Designing an antibody Fv against Pseudomonas MutT

A protein surface rich in acids and amides is awkward to bind, because these groups are well served by water and a binder must compensate for any water it displaces. The site on the DNA mismatch repair protein MutT from Pseudomonas posed this problem: a short loop and neighbouring helices, with aspartate, asparagine and glutamine set among prolines and a few other nonpolar residues. The structures and binding outcomes described here were all computed predictions, not measurements.

Target sequence, possibly a single domain of the protein: MEFTRDRFNGIIVNASSLPNDPQALQDAVDALVILIENERLALAWVTLPISNAQSIPIFTAAGFSFHSCLTDQLTLVRRPLDQVFVPFIPTHTVGAGAIVINEAGELLVVKERGTQGFKLPGGHVDNAERIQDSIEREVLEETGIESKF

Starting Fv: VH: EVQLQESGPSLVKPSQTLSLTCSVTGDSVSKNFWSWIRKFPGNKLEYMGYILHNGITYYHPSLKSRISITRDTSKNQYYLQLNSVTTEDTATYYCASNTHYVWGAGTTVTVSS VL: DIVLTQSPATLSVTPGDSVSLSCRASQSVSKVLHWYQQKSHESPRLLIKYATTLQSGIPSRFSGSGSGTDFTLSINSVETEDFGMYFCQQNFDTPRTFGGGTKLEIK

Predicted complex (target, then binder):
Amino acid sequence: MEFTRDRFNGIIVNASSLPNDPQALQDAVDALVILIENERLALAWVTLPISNAQSIPIFTAAGFSFHSCLTDQLTLVRRPLDQVFVPFIPTHTVGAGAIVINEAGELLVVKERGTQGFKLPGGHVDNAERIQDSIEREVLEETGIESKF
Amino acid sequence: EVQLQESGPSLVKPSQTLSLTCSVTGDSVSKNFWSWIRKFPGNKLEYMGYILHNGITYYHPSLKSRISITRDTSKNQYYLQLNSVTTEDTATYYCASNTHYVWGAGTTVTVSS
Amino acid sequence: DIVLTQSPATLSVTPGDSVSLSCRASQSVSKVLHWYQQKSHESPRLLIKYATTLQSGIPSRFSGSGSGTDFTLSINSVETEDFGMYFCQQNFDTPRTFGGGTKLEIK
């Protein structure tokens, strides 16, 4: 079983490295749980393609819970027993950008750290937020400029 | 200590069903994984299949149409049925614990008229 | 099916010799490979599990190495009790498979 470590004291299991034999998978998952507990990892993640669906009961019995599901894959997560809550994670996110023009006809743009070039102000639409309000909020947050929709 | 013992007929006629019993002591057949393995004349080993703790079974594809592995938790036993046997099914049959890597003593079954 | 190819098929040695038995898998089995010994009229006995882990009660002259597709069982200073058949077995993928075996015999 292979996995990558993230910078948040967690691991992401490489699903392609999982044994297809149920006993070998059970043994690998048992070893994974021991590793998680010995190292006190914050989270462990696995994304199973639909072809691995028969692996689901072994992971759930080991304390993995369902996190998100797409048509062809299921993501499971294991968290320490002393954690109480993981926030709801949406199945979709919406991004919105703004074309903001001043009275002289000049376009407002921003530059992100670590990238080349300029882009329109914008970002993630928050849960239950109107797109119109999101655009005005993102422009203000990213540029400090109040705008009118 | 986990121990396994096979029992059943030593001679079966072609086209009949071979039925074997594995009696387990030292652990419960409702836990872990339990398997049947056979050794042909000429020392070739074949992993026939196994039953998981939740009752799901896995069978060798060449046997899938005629093999059945079941268990009885009240007797702490599990069973092999192999239908429509031929002389090519003559072998020594072993039950084995997957978790403990322990095998039974084996029982030789001859398929002959 | 993952084919395990053991070589040599027969190995003739004198007690005291050190030997290596090979098992090659047709595709990666990671470390999910086990070594069994079977003497005449006995059931198989596990020697090495997960390629390298010596089973409790097995003499330390036995050792295993390898990962992926190439695996080796080593016996340092063969004793007369070591003669018999040796099988590798993988349970990384279904169906589980055995190698054809290596017969260790007295020269």

HC and LC mark residues of the binder's heavy and light chains, and residues with no chain label belong to the target. Numbering runs sequentially along each chain and follows no antibody scheme. Each step was made from, and compared with, the baseline, meaning the best design up to that point.

1. The first step was HC H53N + LC F92W + LC T94L. HC H53, in CDR-H2, only grazed Q26. In CDR-L3, LC F92 lay against P19 and made backbone-to-backbone hydrogen bonds with N20 and D21, while LC T94 touched D21. Predicted affinity was higher, and all three mutations entered the baseline. LC W92 kept the backbone bonds and spread across S17, L18 and P19, LC L94 reached P22 as well as D21, and HC N53 had no lasting contact. The larger nonpolar side chains may have helped by covering more of the target loop, although the gain could not be assigned to any one mutation.

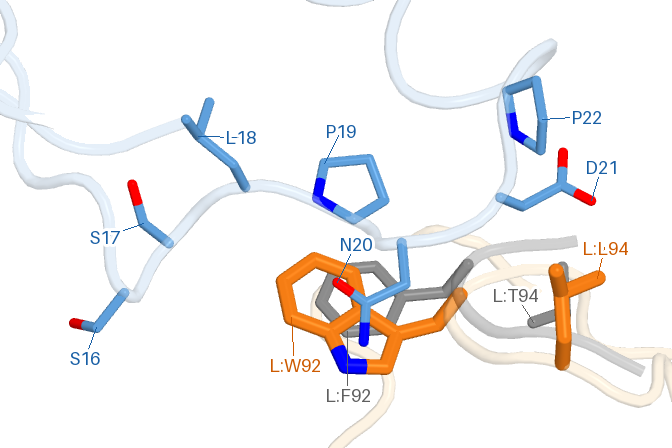
LC F92W and LC T94L beside target residues S16 to P22, with old side chains in gray, new ones in orange and target residues in blue. Only one of the repeated predictions is pictured each time, with dashes for its possible hydrogen bonds; the description keeps to bonds found in a majority of the models.

2. HC F33Y + LC R96Y changed a nonpolar contact and a charged one. HC F33, in CDR-H1, rested on P22 and Q23, and LC R96, in CDR-L3, lay against D21 and formed a salt bridge with it. The pair was predicted to be very harmful and was dropped. The variant could not be placed reliably on the target, so its contacts were unknown. Tyrosine cannot supply arginine's positive charge, and an added hydroxyl at HC 33 might fit poorly; either could have caused the loss.

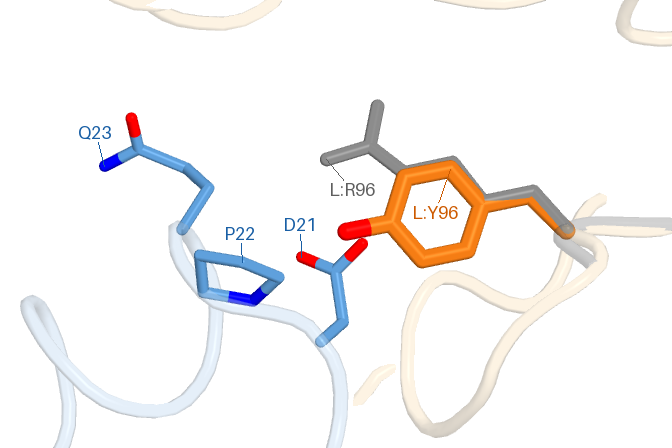
LC R96Y near target D21, P22 and Q23, with the variant laid onto the baseline's pose.

3. Next came HC Y50F + LC D93N + LC R96D. HC Y50, in CDR-H2, hydrogen-bonded to D21 and touched P22; LC D93, in CDR-L3, lay against N20 and hydrogen-bonded to it; LC R96 paired with D21. Predicted affinity was much lower, and the baseline stood. No dependable model of the complex emerged. The charge reversal was the likeliest culprit, since it would set an acid beside D21 in place of a salt bridge, but the other mutations may have contributed.

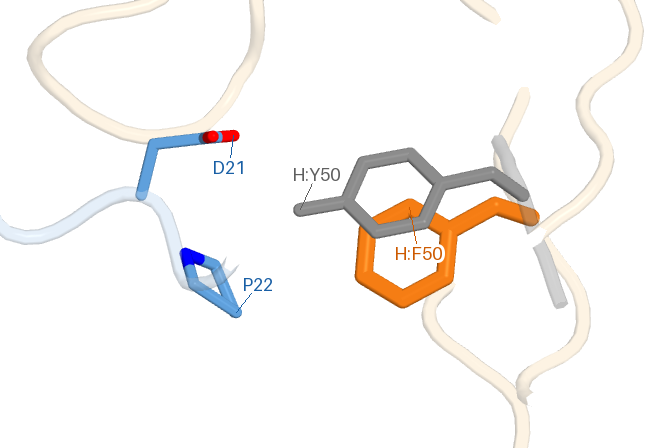
HC Y50F with target D21 and P22, superimposed on the baseline's pose.

4. LC W92V acted alone on the tryptophan that covered S17, L18 and P19 and bonded through its backbone to N20 and D21. This mutation was predicted to be severely harmful, so tryptophan stayed. The variant's binding geometry was uncertain. Valine is short and branches next to the main chain, so it may have failed to reach P19 or disturbed the backbone pairing between the binder and target loops.

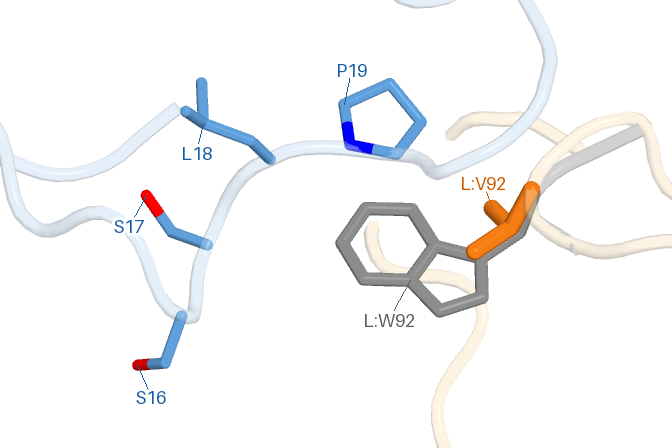
LC W92V alongside target S16, S17, L18 and P19.

5. HC T99N + LC N91Y + LC R96Y involved both CDR3 loops. HC T99 made only marginal contact with Q23, while LC N91 and LC R96 both sat against D21, the arginine forming its salt bridge. The variant had far lower predicted affinity and was set aside. It gave no trustworthy pose. Bulky tyrosines could have crowded D21 while depriving it of its counter-charge, though the effects of the three mutations were not separable.

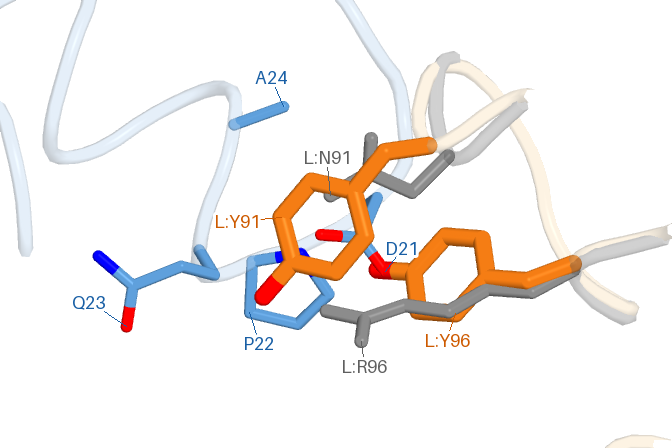
LC R96Y and LC N91Y near target D21 to A24, overlaid on the baseline's pose.

6. HC Y50T + LC L94F shrank one side chain and enlarged another. HC Y50 had hydrogen-bonded to D21 and leaned on P22, and LC L94 had touched the same residues. Together they were predicted to be helpful, and both were carried forward. HC T50 made no persistent contact, and LC F94 merely brushed N20. Elsewhere, HC Y58 gained contact with Q54 and HC T99 hydrogen-bonded to Q23 through backbone and side chain, while LC W92 lost its backbone bond to D21. The mutated residues' own contacts did not explain the gain, which may have come from a shift in how the Fv sat on the target.

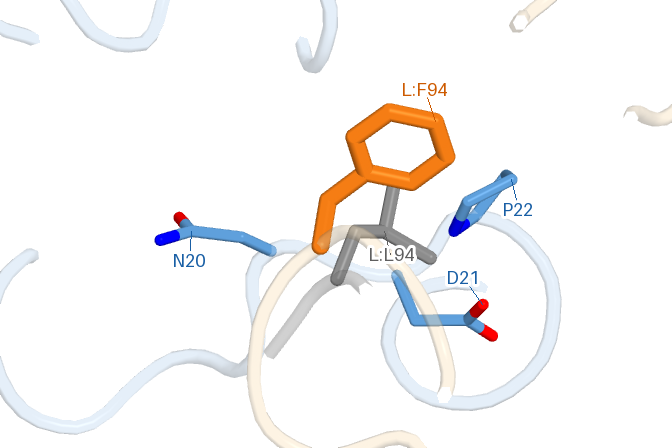
LC L94F beside target N20, D21 and P22.

7. LC Y50N replaced the CDR-L2 tyrosine that lay against the helical residue D27 and hydrogen-bonded to it. Predicted affinity was much lower with asparagine, and the mutation was discarded. LC N50 had no stable contact with the target. D27 instead took a hydrogen bond from HC Y101 and a salt bridge from LC K49. Asparagine was probably too short to stand in for tyrosine, and the substitute partners apparently did not make up the difference.

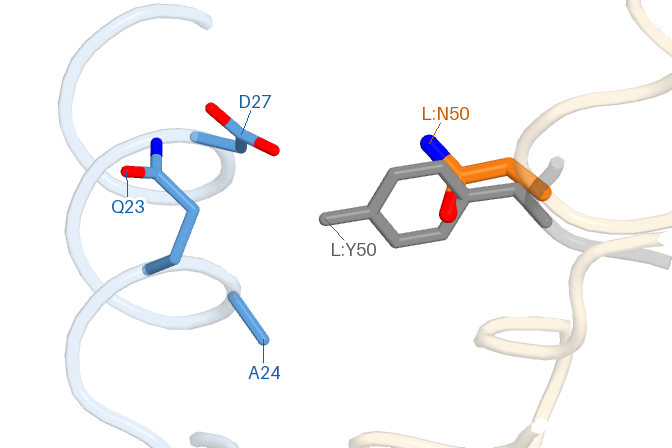
LC Y50N with target Q23, A24 and D27.

8. HC F33Y was tried by itself, adding a hydroxyl to the ring that now rested on P22, Q23 and Q26. It was predicted to be strongly harmful, and phenylalanine remained. No reliable complex was obtained. The ring may occupy a snug space with neither room nor a bonding partner for a hydroxyl. This also meant that the loss in step 2 could not simply be blamed on removing LC R96.

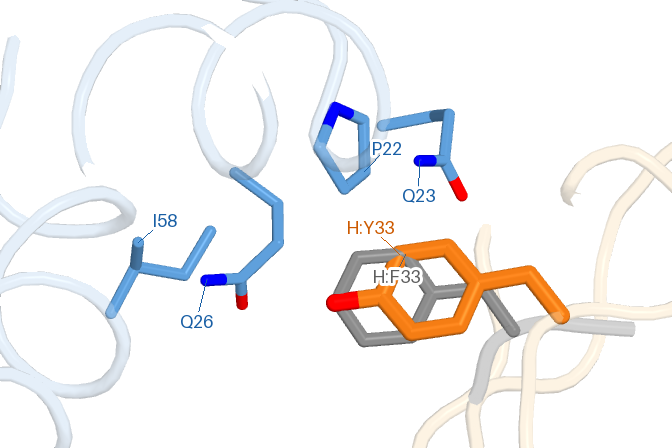
HC F33Y among target P22, Q23, Q26 and I58.

9. HC L52M + HC Y58S + HC T99L altered only the heavy chain. In CDR-H2, HC L52 touched P22, and HC Y58 lay against P22 and Q54 with a hydrogen bond to the Q54 backbone. HC T99 hydrogen-bonded to Q23. Predicted affinity came out far lower, leaving the baseline unchanged. The new contacts could not be established. Serine would lack the tyrosine's reach and leucine the threonine's hydroxyl, so several interactions may have been lost together.

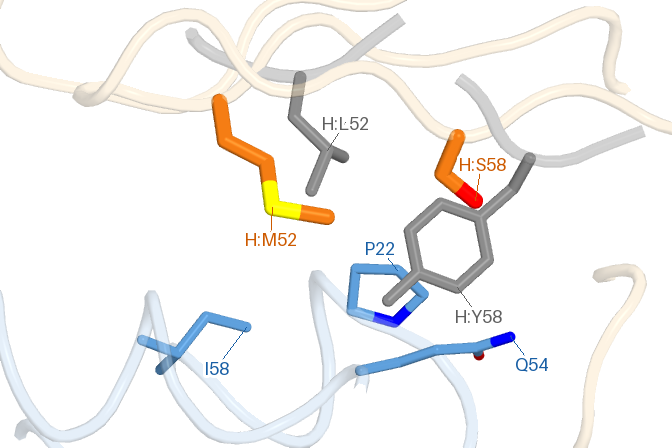
HC Y58S and HC L52M near target P22, Q54 and I58.

10. LC Y50W put a larger aromatic group in place of the tyrosine that contacted and hydrogen-bonded to D27. The exchange was predicted to be very harmful and was not kept. LC W50 touched D27 and also A28 but made no hydrogen bond, and HC Y101 bonded to D27 instead. Taken with step 7, this suggested that the position needed a ring with a well-placed donor, for which extra surface was no substitute.

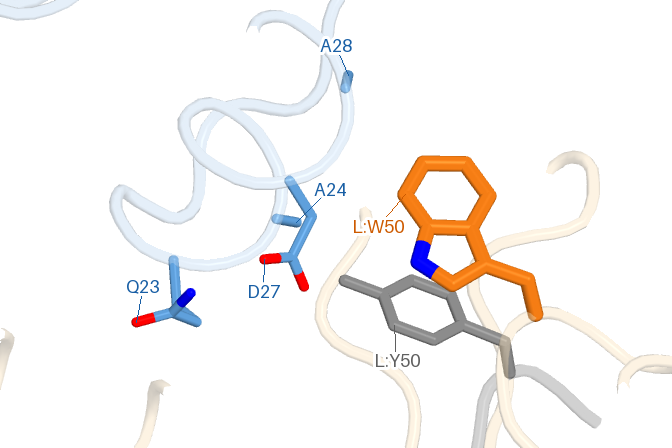
LC Y50W beside target Q23, A24, D27 and A28.

11. HC L52F enlarged the CDR-H2 leucine that sat against P22. The result was a much lower predicted affinity, and leucine was retained. HC F52 still touched P22, but HC Y58 lost its packing against P22 and Q54, and HC F33 lost Q26. Meanwhile LC F94 gained contact with D21 and P22, and LC D93 with N20. The rigid ring seemed to have unseated its heavy-chain neighbours, at a cost that the new light-chain contacts did not repay.

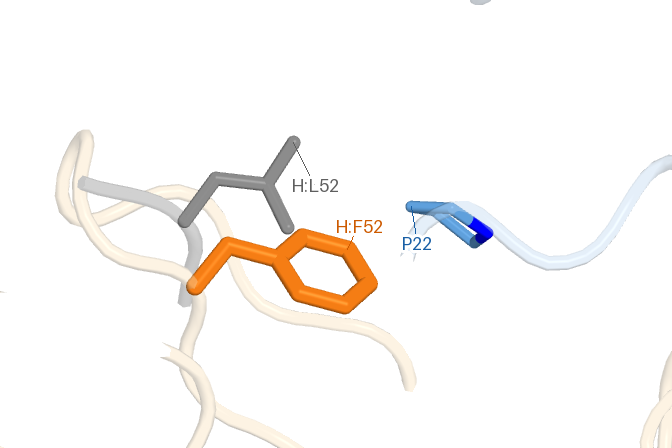
HC L52F next to target P22.

12. LC W92M substituted a flexible side chain for the tryptophan that spanned S17, L18 and P19 and paired its backbone with that of N20. Methionine was predicted to be harmless but no real improvement, so the baseline kept tryptophan. LC M92 preserved the P19 contact and the N20 bond while giving up S17 and L18, which therefore looked dispensable. The contrast with valine suggested that what counted was reaching P19 without branching close to the backbone.

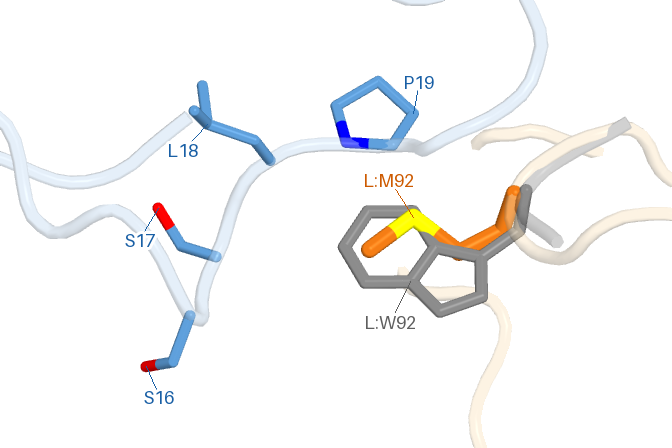
LC W92M alongside target S16 to P19.

13. HC F33Y + LC R96M changed the ring lying on P22, Q23 and Q26 together with the arginine paired with D21. Predicted affinity was far lower, and neither mutation was adopted. The variant had no well-defined position on the target. Methionine keeps much of arginine's length without its charge, but HC F33Y alone had been enough for a large predicted loss, so this step said little about LC 96.

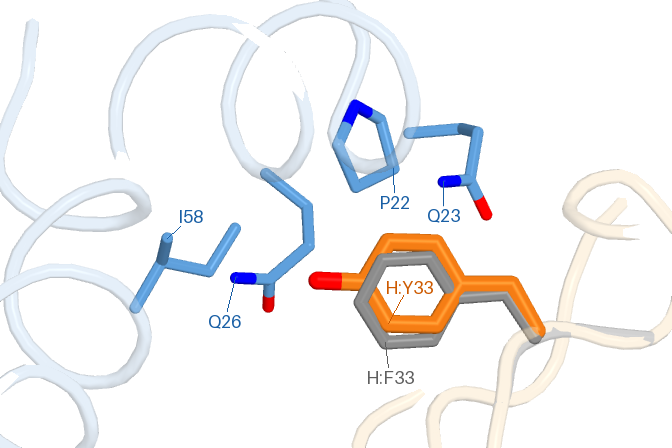
HC F33Y with target P22, Q23, Q26 and I58, the variant placed on the baseline's pose.

14. HC L52V + LC V32S + LC Y50F trimmed three side chains. HC L52 touched P22, LC V32 in CDR-L1 skimmed A24, and LC Y50 held D27 by packing and a hydrogen bond. The combination was predicted to be highly harmful and was abandoned. Its pose was too uncertain for contacts to be read. Losing the LC Y50 hydroxyl would fit steps 7 and 10, although the shorter residues at HC 52 and LC 32 could also have been responsible.

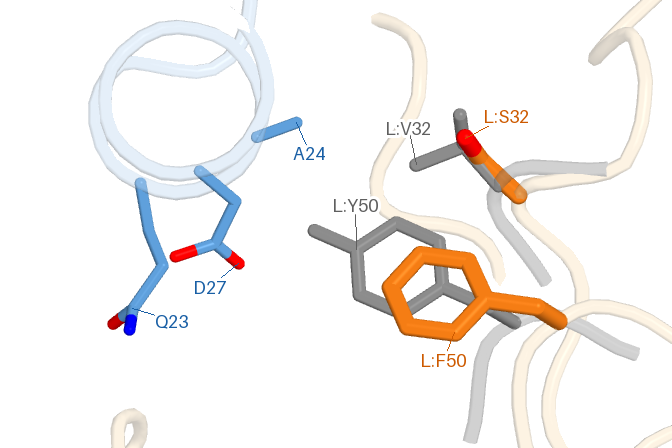
LC Y50F and LC V32S near target Q23, A24 and D27, laid onto the baseline's pose.

15. LC N91A removed the CDR-L3 amide that, in this baseline, lay against D21 and hydrogen-bonded to it. Predicted affinity was higher, and alanine joined the baseline. LC A91 made only light contact with D21 and A24, while neighbouring LC W92 regained its backbone hydrogen bond with D21. The smaller residue may have let the loops settle together, trading a side-chain bond for a more favorable main-chain one while LC R96 still balanced the aspartate's charge.

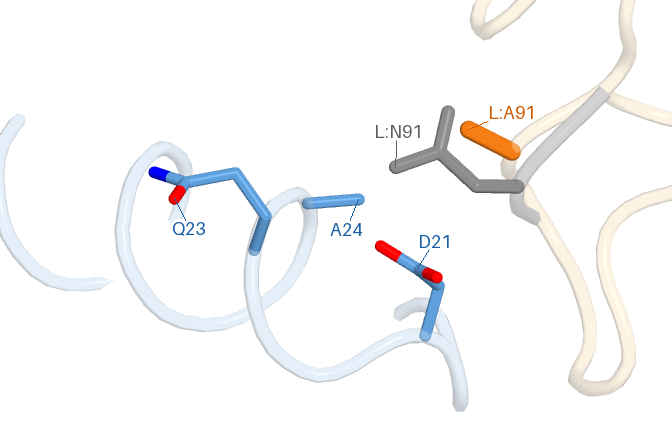
LC N91A beside target D21, Q23 and A24.

The best design overall was the one from step 15, with a predicted affinity far higher than that of the starting Fv and a confidently modelled interface. It differed from the start by HC Y50T + HC H53N + LC N91A + LC F92W + LC T94F, the last reached by way of leucine.

Final Fv: VH: EVQLQESGPSLVKPSQTLSLTCSVTGDSVSKNFWSWIRKFPGNKLEYMGTILNNGITYYHPSLKSRISITRDTSKNQYYLQLNSVTTEDTATYYCASNTHYVWGAGTTVTVSS VL: DIVLTQSPATLSVTPGDSVSLSCRASQSVSKVLHWYQQKSHESPRLLIKYATTLQSGIPSRFSGSGSGTDFTLSINSVETEDFGMYFCQQAWDFPRTFGGGTKLEIK

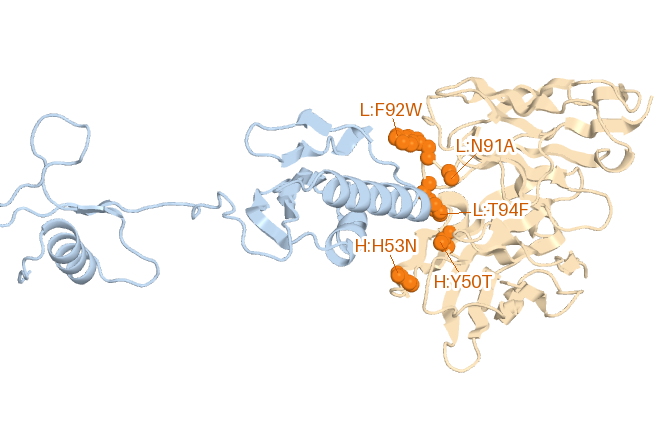
The whole final complex, with the target in pale blue, the binder in pale orange and the side chains that differ from the start as orange spheres.

On the target loop, the predictions favored a CDR-L3 that paired its backbone with N20 and D21. This went with tryptophan or methionine at LC 92 to cover P19, a small alanine at LC 91, and LC D93 hydrogen-bonding to N20. LC R96 supplied the positive charge opposite D21. Every variant lacking it had much lower predicted affinity, although it was never mutated alone.

On the helices, the predictions favored phenylalanine at HC 33 against P22, Q23 and Q26, and tyrosine at LC 50 to offer D27 both a ring and a hydroxyl. HC L52 and HC Y58 packed around P22, the tyrosine also reaching Q54, while HC N98 and the hydrogen-bonding HC T99 engaged Q23. Threonine at HC 50 and phenylalanine at LC 94 were favored as a pair, despite making little direct contact.

The predictions argued against a hydroxyl on the HC 33 ring, phenylalanine at HC 52, valine at LC 92, and asparagine or tryptophan at LC 50. They did not reward every possible bond to this polar site: the best design had given up the hydrogen bonds from HC Y50 and LC N91 to D21, while keeping the salt bridge, the backbone pairing and the packing around the prolines.